# A nanobody against AP-1 complex subunit gamma-1

The starting design is a nanobody that lies along a strand of its target, AP-1 complex subunit gamma-1 isoform X1 from Zeugodacus cucurbitae. All structures and binding outcomes here are computed, not measured.

Target sequence: MDRNPQGPILTVLNKNDLLVQLVPVRRNDHLQIFMTTTNNSPTTLEEYICQAAVPRAFSLQMLSPSAMVLPPGGVITQELRVVSTSNAILRMRLRILYTVDGQLVVEQTEVTGFPDAALE

Starting nanobody: QVQLVESGGGLVQAGGSLRLSCAASGRTSRLKIMGWFRQAQGKEREFVATIAMTENIMYYTNSVKGRFTISRDDATNTVYLQMNSLKPEDTAIYYCAAGTSLRLIFGSRSDEYDYWGQGTQVTVSS

Backbone model:
Amino acid sequence: MDRNPQGPILTVLNKNDLLVQLVPVRRNDHLQIFMTTTNNSPTTLEEYICQAAVPRAFSLQMLSPSAMVLPPGGVITQELRVVSTSNAILRMRLRILYTVDGQLVVEQTEVTGFPDAALE
Amino acid sequence: QVQLVESGGGLVQAGGSLRLSCAASGRTSRLKIMGWFRQAQGKEREFVATIAMTENIMYYTNSVKGRFTISRDDATNTVYLQMNSLKPEDTAIYYCAAGTSLRLIFGSRSDEYDYWGQGTQVTVSS
């Protein structure tokens, strides 16, 4: 984190020595989300992709991840931006995909607890 | 059986703007995703931006953040790419692409798309 962000760290996956965390930061007109994916395993993960979805009351922009190959001890960063058109509570579905030793792994989770629950 | 027609390409000076349009016609009710790829001379085709057709989800390559905006007009099945602050490295043939399924890899791979336009040239001079 380059700047001391205001939001709590949300751990959205901690499985198979893979740690995925979100740090939401409220900006004037959007919620900026910094995602980090850390590979604590001894194996290289390949073809890394994160898919995200939000309710229709929100608009989601995703940037490409910093890499799609994640060696042992490596970290991938990815930025998301959410804009609300209402005062609904933000819920986000994440699907994390990667390949280990030629095998596809798919993990899906729903994330809640964003600090800007009153975000419009 | 979907046809994609691009427009809006051309020659522009660095720092300038262009707006690309892609109109989809035919059996468009099955389209789930539309987007833009580009291919510079001597390089492989690369992902630029995509938009879901039924949700407000957009995906961008990092090199265009803050400069390019993808949008759609549902009434006309048209997708736009607004390109601002253009750089010579944005010079390429820009292709519209459309797909009928959302696959596990959202938007960024060319093999996820079933239909392609013929491309429109964008040239950014210094």
């Amino acid at each position: 984190m380059d700047r001391n962000p205001q939001g709590p760290i949300l751990t959205v996956l901690n499985k198979n020595d893979l740690l995925v965390q979100l740090v939401p930061v409220r900006r004037n007109d959007h919620l900026q989300i910094f995602m980090t994916t850390t590979n604590n395993s001894p194996t290289t993960l390949e073809e890394y992709i994160c898919q995200a979805a939000v309710p229709r009351a929100f608009s989601l922009q995703m940037l490409s991840p910093s890499a799609m190959v994640l060696p042992p001890g490596g970290v991938i960063t990815q930025e998301l931006r959410v804009v609300s058109t209402s005062n609904a509570i933000l819920r986000m579905r994440l699907r994390i995909l990667y390949t280990v030793d030629g095998q596809l792994v798919v993990e899906q989770t729903e994330v809640t607890g964003f600090p800007d629950a009153a975000l419009e | 059986q979907v046809q994609l027609v691009e427009s809006g390409g051309g020659l522009v000076q660095a720092g300038g703007s262009l707006r690309l349009s892609c109109a989809a016609s035919g059996r468009t009710s099955r389209l789930k995703i539309m987007g833009w790829f580009r291919q510079a001379q001597g390089k492989e085709r690369e992902f630029v931006a995509t938009i879901a057709m039924t949700e407000n989800i957009m995906y961008y390559t990092n090199s265009v953040k803050g400069r390019f905006t993808i949008s759609r007009d549902d009434a006309t099945n048209t997708v736009y790419l607004q390109m601002n602050s253009l750089k010579p490295e944005d010079t390429a043939i820009y292709y519209c692409a459309a797909g009928t399924s959302l696959r596990l890899i959202f938007g960024s791979r060319s093999d996820e798309y079933d239909y392609w336009g013929q491309g429109t040239q964008v040239t950014v001079s210094s």

Numbering runs sequentially along each chain, without an antibody scheme. Binder N56 and M58 in CDR2, with framework Y60, pair backbone to backbone with target L60, M62 and S64. Binder K65 forms a salt bridge with target E79, while CDR3 meets target Q51 through R103 and F106. Each trial mutates the baseline, the best binder so far.

## Trial 1: S108F

S108, in CDR3, has no steady target contact. S108F is predicted to improve affinity greatly and joins the baseline.

The phenylalanine rests against target L63, S64 and P65, probably burying surface that serine cannot reach. Target S64 also gains hydrogen bonds with binder N62, while losing one with binder Y60 and its contact with binder Y59.

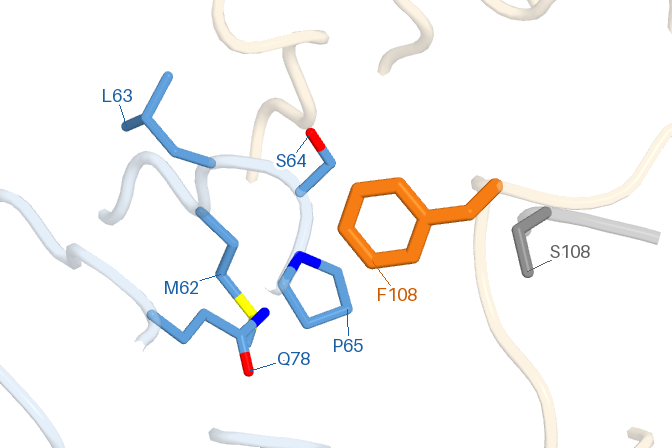
S108F beside target M62, L63, S64, P65 and Q78, with the old side chain gray, the new one orange and target residues blue. Each close-up shows one of several predicted models, with close polar atoms joined by dashes; some don't hold up in repeat predictions, and the text doesn't count them.

## Trial 2: T54S

T54, in CDR2, only grazes target R56. The T54S variant's predicted affinity is maintained, and the baseline stays. Serine makes no lasting contact, suggesting that threonine's methyl group contributes little.

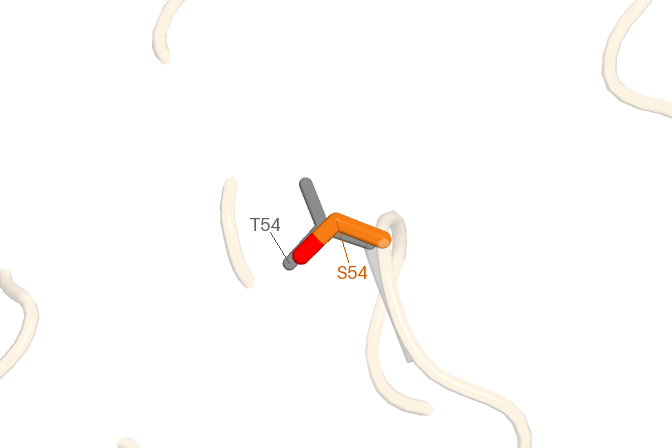
T54S, with no target residue close enough to draw.

## Trial 3: N56W+Y59V

In CDR2, N56 touches target S59 and pairs with the backbone of target L60, while Y59 leans on target M62. With N56W+Y59V, predicted affinity falls far below the baseline.

The variant cannot be placed reliably on the target. Tryptophan may crowd the paired strands, or valine may cover the methionine poorly; the trial cannot separate these effects.

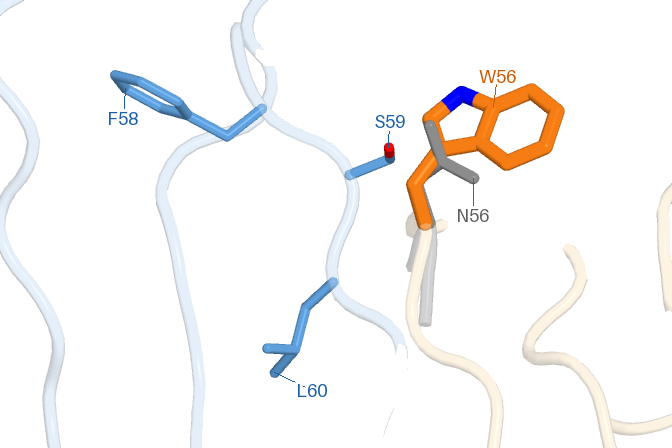
N56W beside target F58, S59 and L60.

## Trial 4: M58L

M58, in CDR2, makes backbone hydrogen bonds with target L60 and M62 and lies against target Q61. M58L is predicted to weaken affinity sharply.

No dependable pose emerges. Both side chains are hydrophobic, so branched leucine may simply fit less well than flexible methionine.

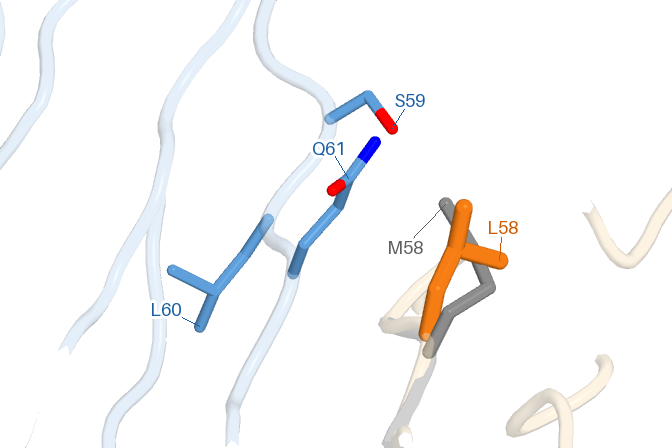
M58L beside target S59, L60 and Q61.

## Trial 5: N56I

Binder N56, which contacts target S59 and L60, now changes alone. The N56I variant's computed affinity decreases steeply.

Its placement is uncertain. Isoleucine is nonpolar and branches beside the backbone, which may disfavor the conformation needed for strand pairing.

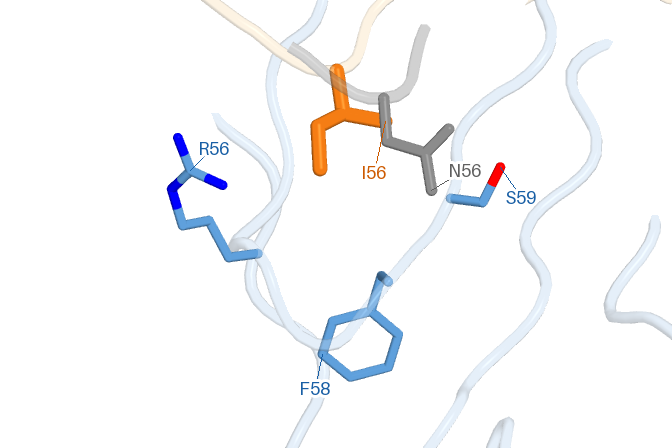
N56I beside target R56, F58 and S59.

## Trial 6: I57R

I57, in CDR2, sits against target L60. With I57R, modelled affinity is greatly diminished versus the baseline.

No convincing bound arrangement is found. A long, charged side chain is probably costly to bury against leucine.

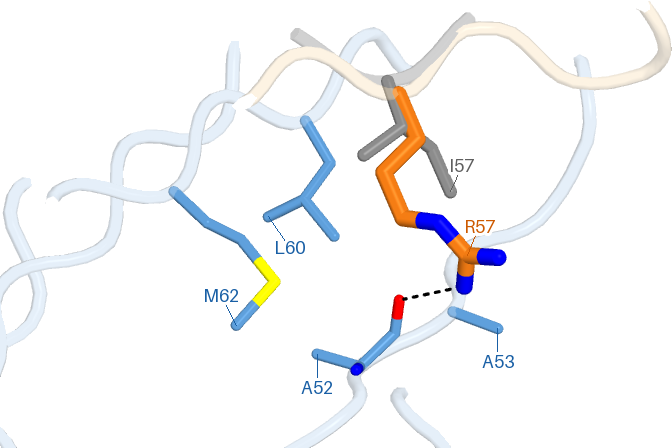
I57R beside target A52, A53, L60 and M62.

## Trial 7: L104S

Binder L104, in CDR3, rests on target R95 and L97. L104S is predicted to weaken affinity.

Serine merely brushes target I49, and binder F108 loses target L63. Binder Y60 and K65 pick up target L63 and R81, respectively, but apparently cannot offset the lost CDR3 packing.

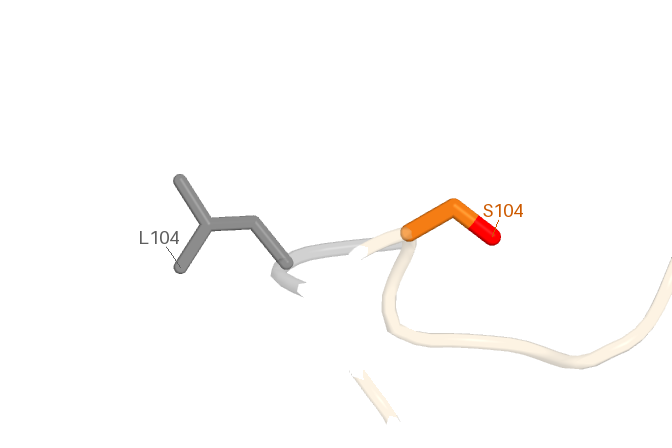
L104S, with the old binder laid onto the new pose and no target residue near enough to draw.

## Trial 8: T54D+L104E

Binder T54 skims target R56, and binder L104 contacts target R95 and L97. The T54D+L104E variant's predicted affinity decreases.

Neither acid forms a salt bridge with these arginines: D54 still only skims its neighbor, and E104 holds no steady contact. Lost packing at position 104 is a plausible cause, though neither mutation is isolated.

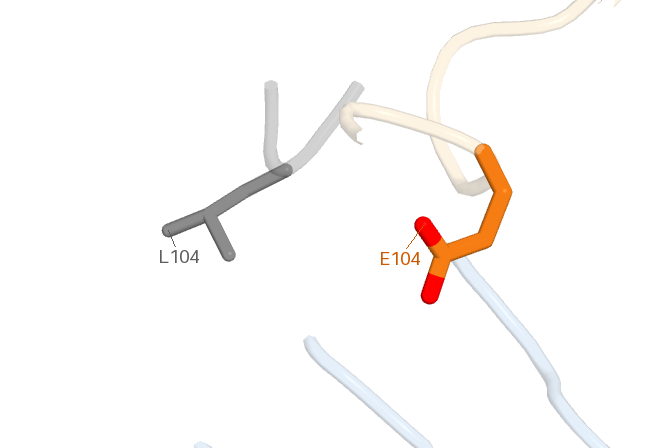
L104E, with the old binder laid onto the new pose and no target residue within drawing range.

## Trial 9: F106N

F106, in CDR3, lies against target Q51. With F106N, predicted affinity improves over the baseline, and the mutation is carried forward.

Asparagine contacts target I49 instead, while binder F108 gains target M62 and binder Y60 gains target L63. A smaller, polar residue may let the loop settle more closely.

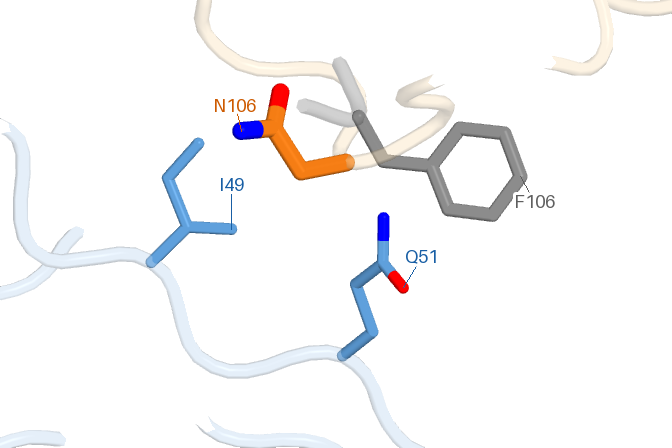
F106N beside target I49 and Q51.

## Trial 10: N106L

Binder N106 now touches target I49. N106L is expected to weaken affinity.

Leucine reaches both target I49 and Q51, but binder F108 loses target M62. Like phenylalanine before it, leucine may keep F108 from seating fully.

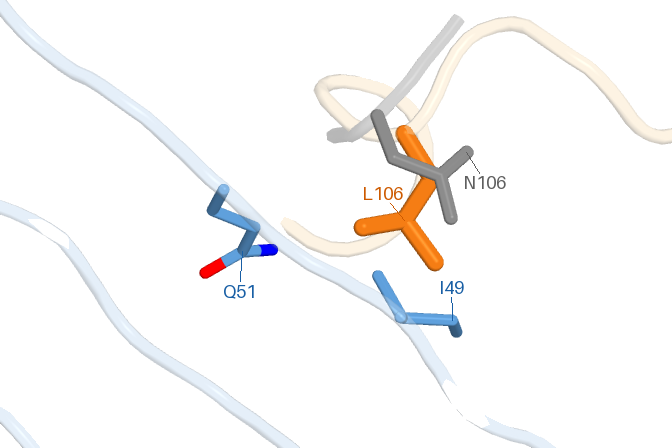
N106L beside target I49 and Q51.

## Trial 11: M34I

M34, in CDR1, makes no persistent target contact. The M34I variant's modelled affinity is maintained, and the baseline keeps methionine.

Isoleucine also stays off the target, which probably explains the tolerance. Binder K65 adds a contact with target R81, without evident benefit.

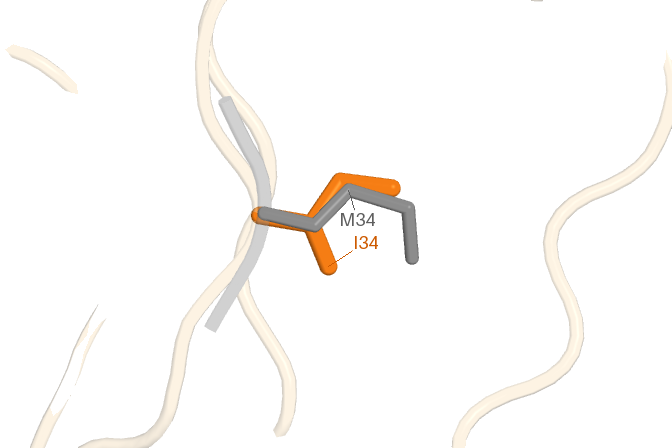
M34I, with no target residue close enough to show.

## Trial 12: R109L

R109, in CDR3, makes only glancing contact with target I49. With R109L, predicted affinity drops far below the baseline.

The variant has no reliable pose, and so faint a contact does not explain the loss. Arginine might support the loop's shape.

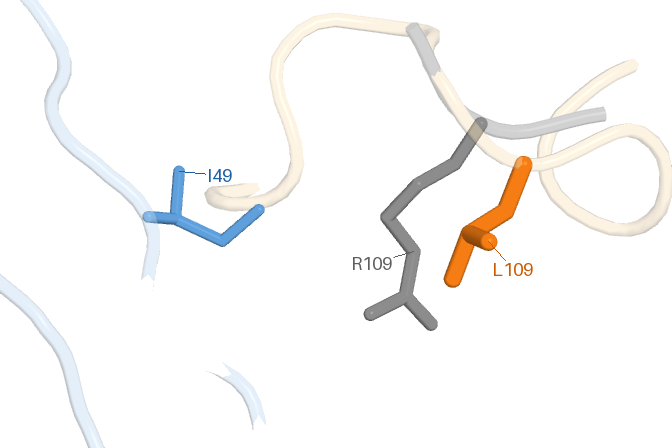
R109L beside target I49.

## Trial 13: Y59D

Binder Y59 leans on target M62. Y59D is predicted to weaken affinity severely.

The bound geometry is uncertain. Aromatic rings pack well against methionine, and a short, charged aspartate is probably a poor substitute.

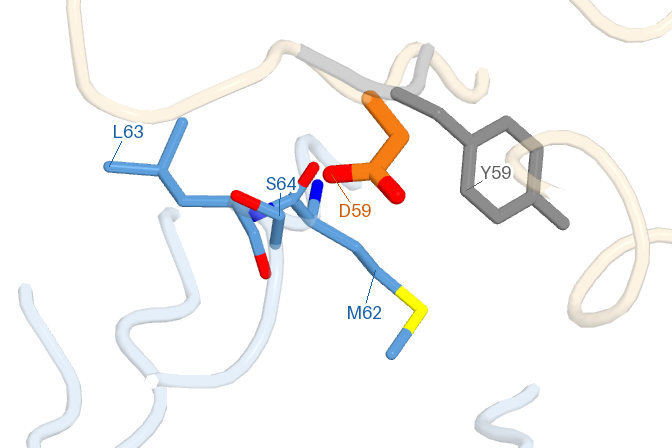
Y59D laid onto the earlier design's pose, beside target M62, L63 and S64.

## Trial 14: M58L

M58L returns on a baseline that includes F106N, where binder M58 still contacts target L60, Q61 and M62. The variant's computed affinity decreases.

Leucine keeps those contacts, but binder N56 loses both its packing on target S59 and its backbone bond to target L60. Branching may thus loosen the neighboring end of the paired strands.

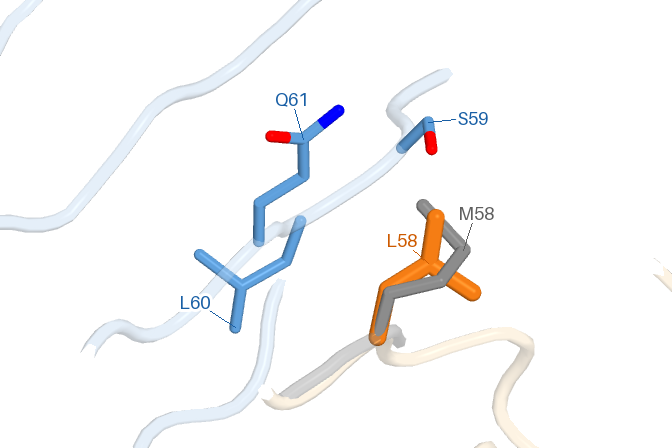
M58L with target S59, L60 and Q61.

## Trial 15: I105K+G107P

In CDR3, I105 scarcely reaches target Q51, and G107 has no stable target contact. With I105K+G107P, predicted affinity improves over the baseline, and both mutations are kept.

K105 makes a backbone hydrogen bond to target Q51 and rests on target L97. Binder K65, N106 and F108 gain packing against target E79, M68 and I49, respectively. Proline has no steady contact but may stiffen the loop, while lysine's long hydrocarbon stem may suit leucine. Neither can be credited alone.

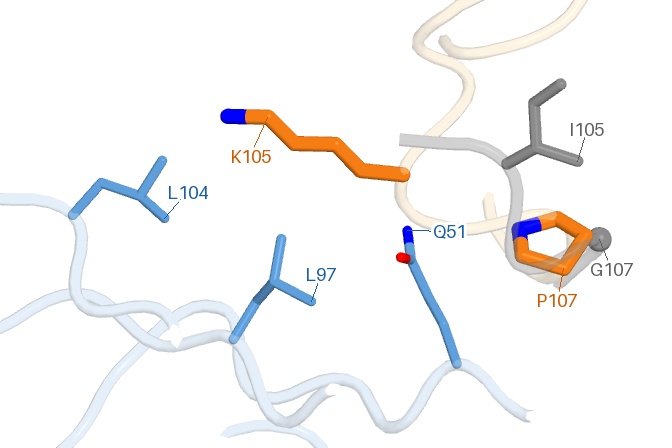
I105K+G107P, with the old binder laid onto the new pose, beside target Q51, L97 and L104.

## Trial 16: Y59F+L104N

Binder Y59 contacts target M62, while binder L104 now only grazes target Q51. Y59F+L104N is predicted to leave affinity about as it is, and the baseline stands.

F59 keeps the methionine contact, suggesting that the ring matters more than the hydroxyl. N104 hydrogen-bonds to target R95 and touches target L97, which binder K105 relinquishes. Binder L102 gains a backbone hydrogen bond to target Q51. These changes may offset one another.

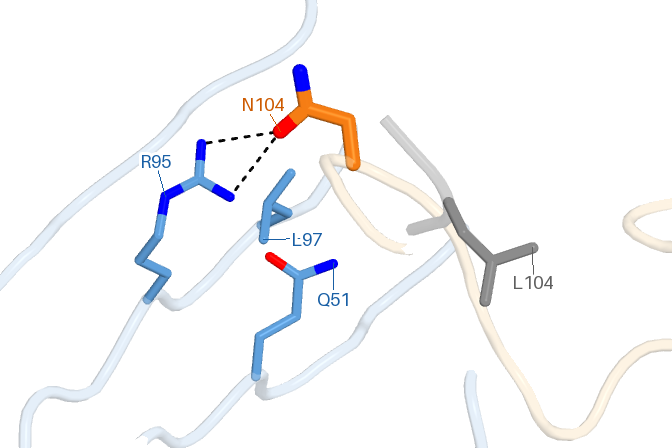
L104N, with the old binder laid onto the new pose, beside target Q51, R95 and L97.

## The final design: I105K+F106N+G107P+S108F

The best design comes from trial 15. Its interface is confidently modelled, and its predicted affinity is far above that of the start.

Final sequence: QVQLVESGGGLVQAGGSLRLSCAASGRTSRLKIMGWFRQAQGKEREFVATIAMTENIMYYTNSVKGRFTISRDDATNTVYLQMNSLKPEDTAIYYCAAGTSLRLKNPFRSDEYDYWGQGTQVTVSS

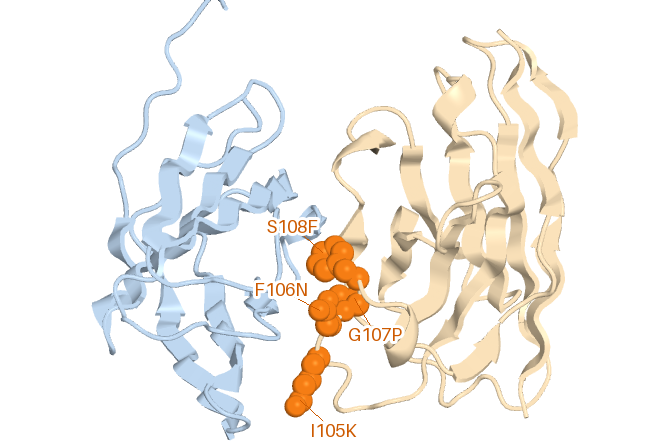
The final complex, with the target pale blue, the binder pale orange and side chains that differ from the start as orange spheres.

## What this target wants from a binder

The predictions favor backbone pairing of binder N56, M58 and Y60 with target L60, M62 and S64, supported by binder N62 bonding to target S64 and binder K65 bridging to target E79. In CDR2 they prefer asparagine at 56, a hydrophobic residue at 57, unbranched methionine at 58 and an aromatic ring at 59.

In CDR3, they favor phenylalanine at 108, covering target I49, M62 through P65, and M68. Small, polar N106, the pair K105 and P107, and the original R109 accompany it.

They argue against bulky or branched hydrophobes at binder position 56, arginine at 57, aspartate at 59, and leucine at 58, 106 or 109. Changes at binder position 104 that leave target R95 and L97 without a partner also appear best avoided.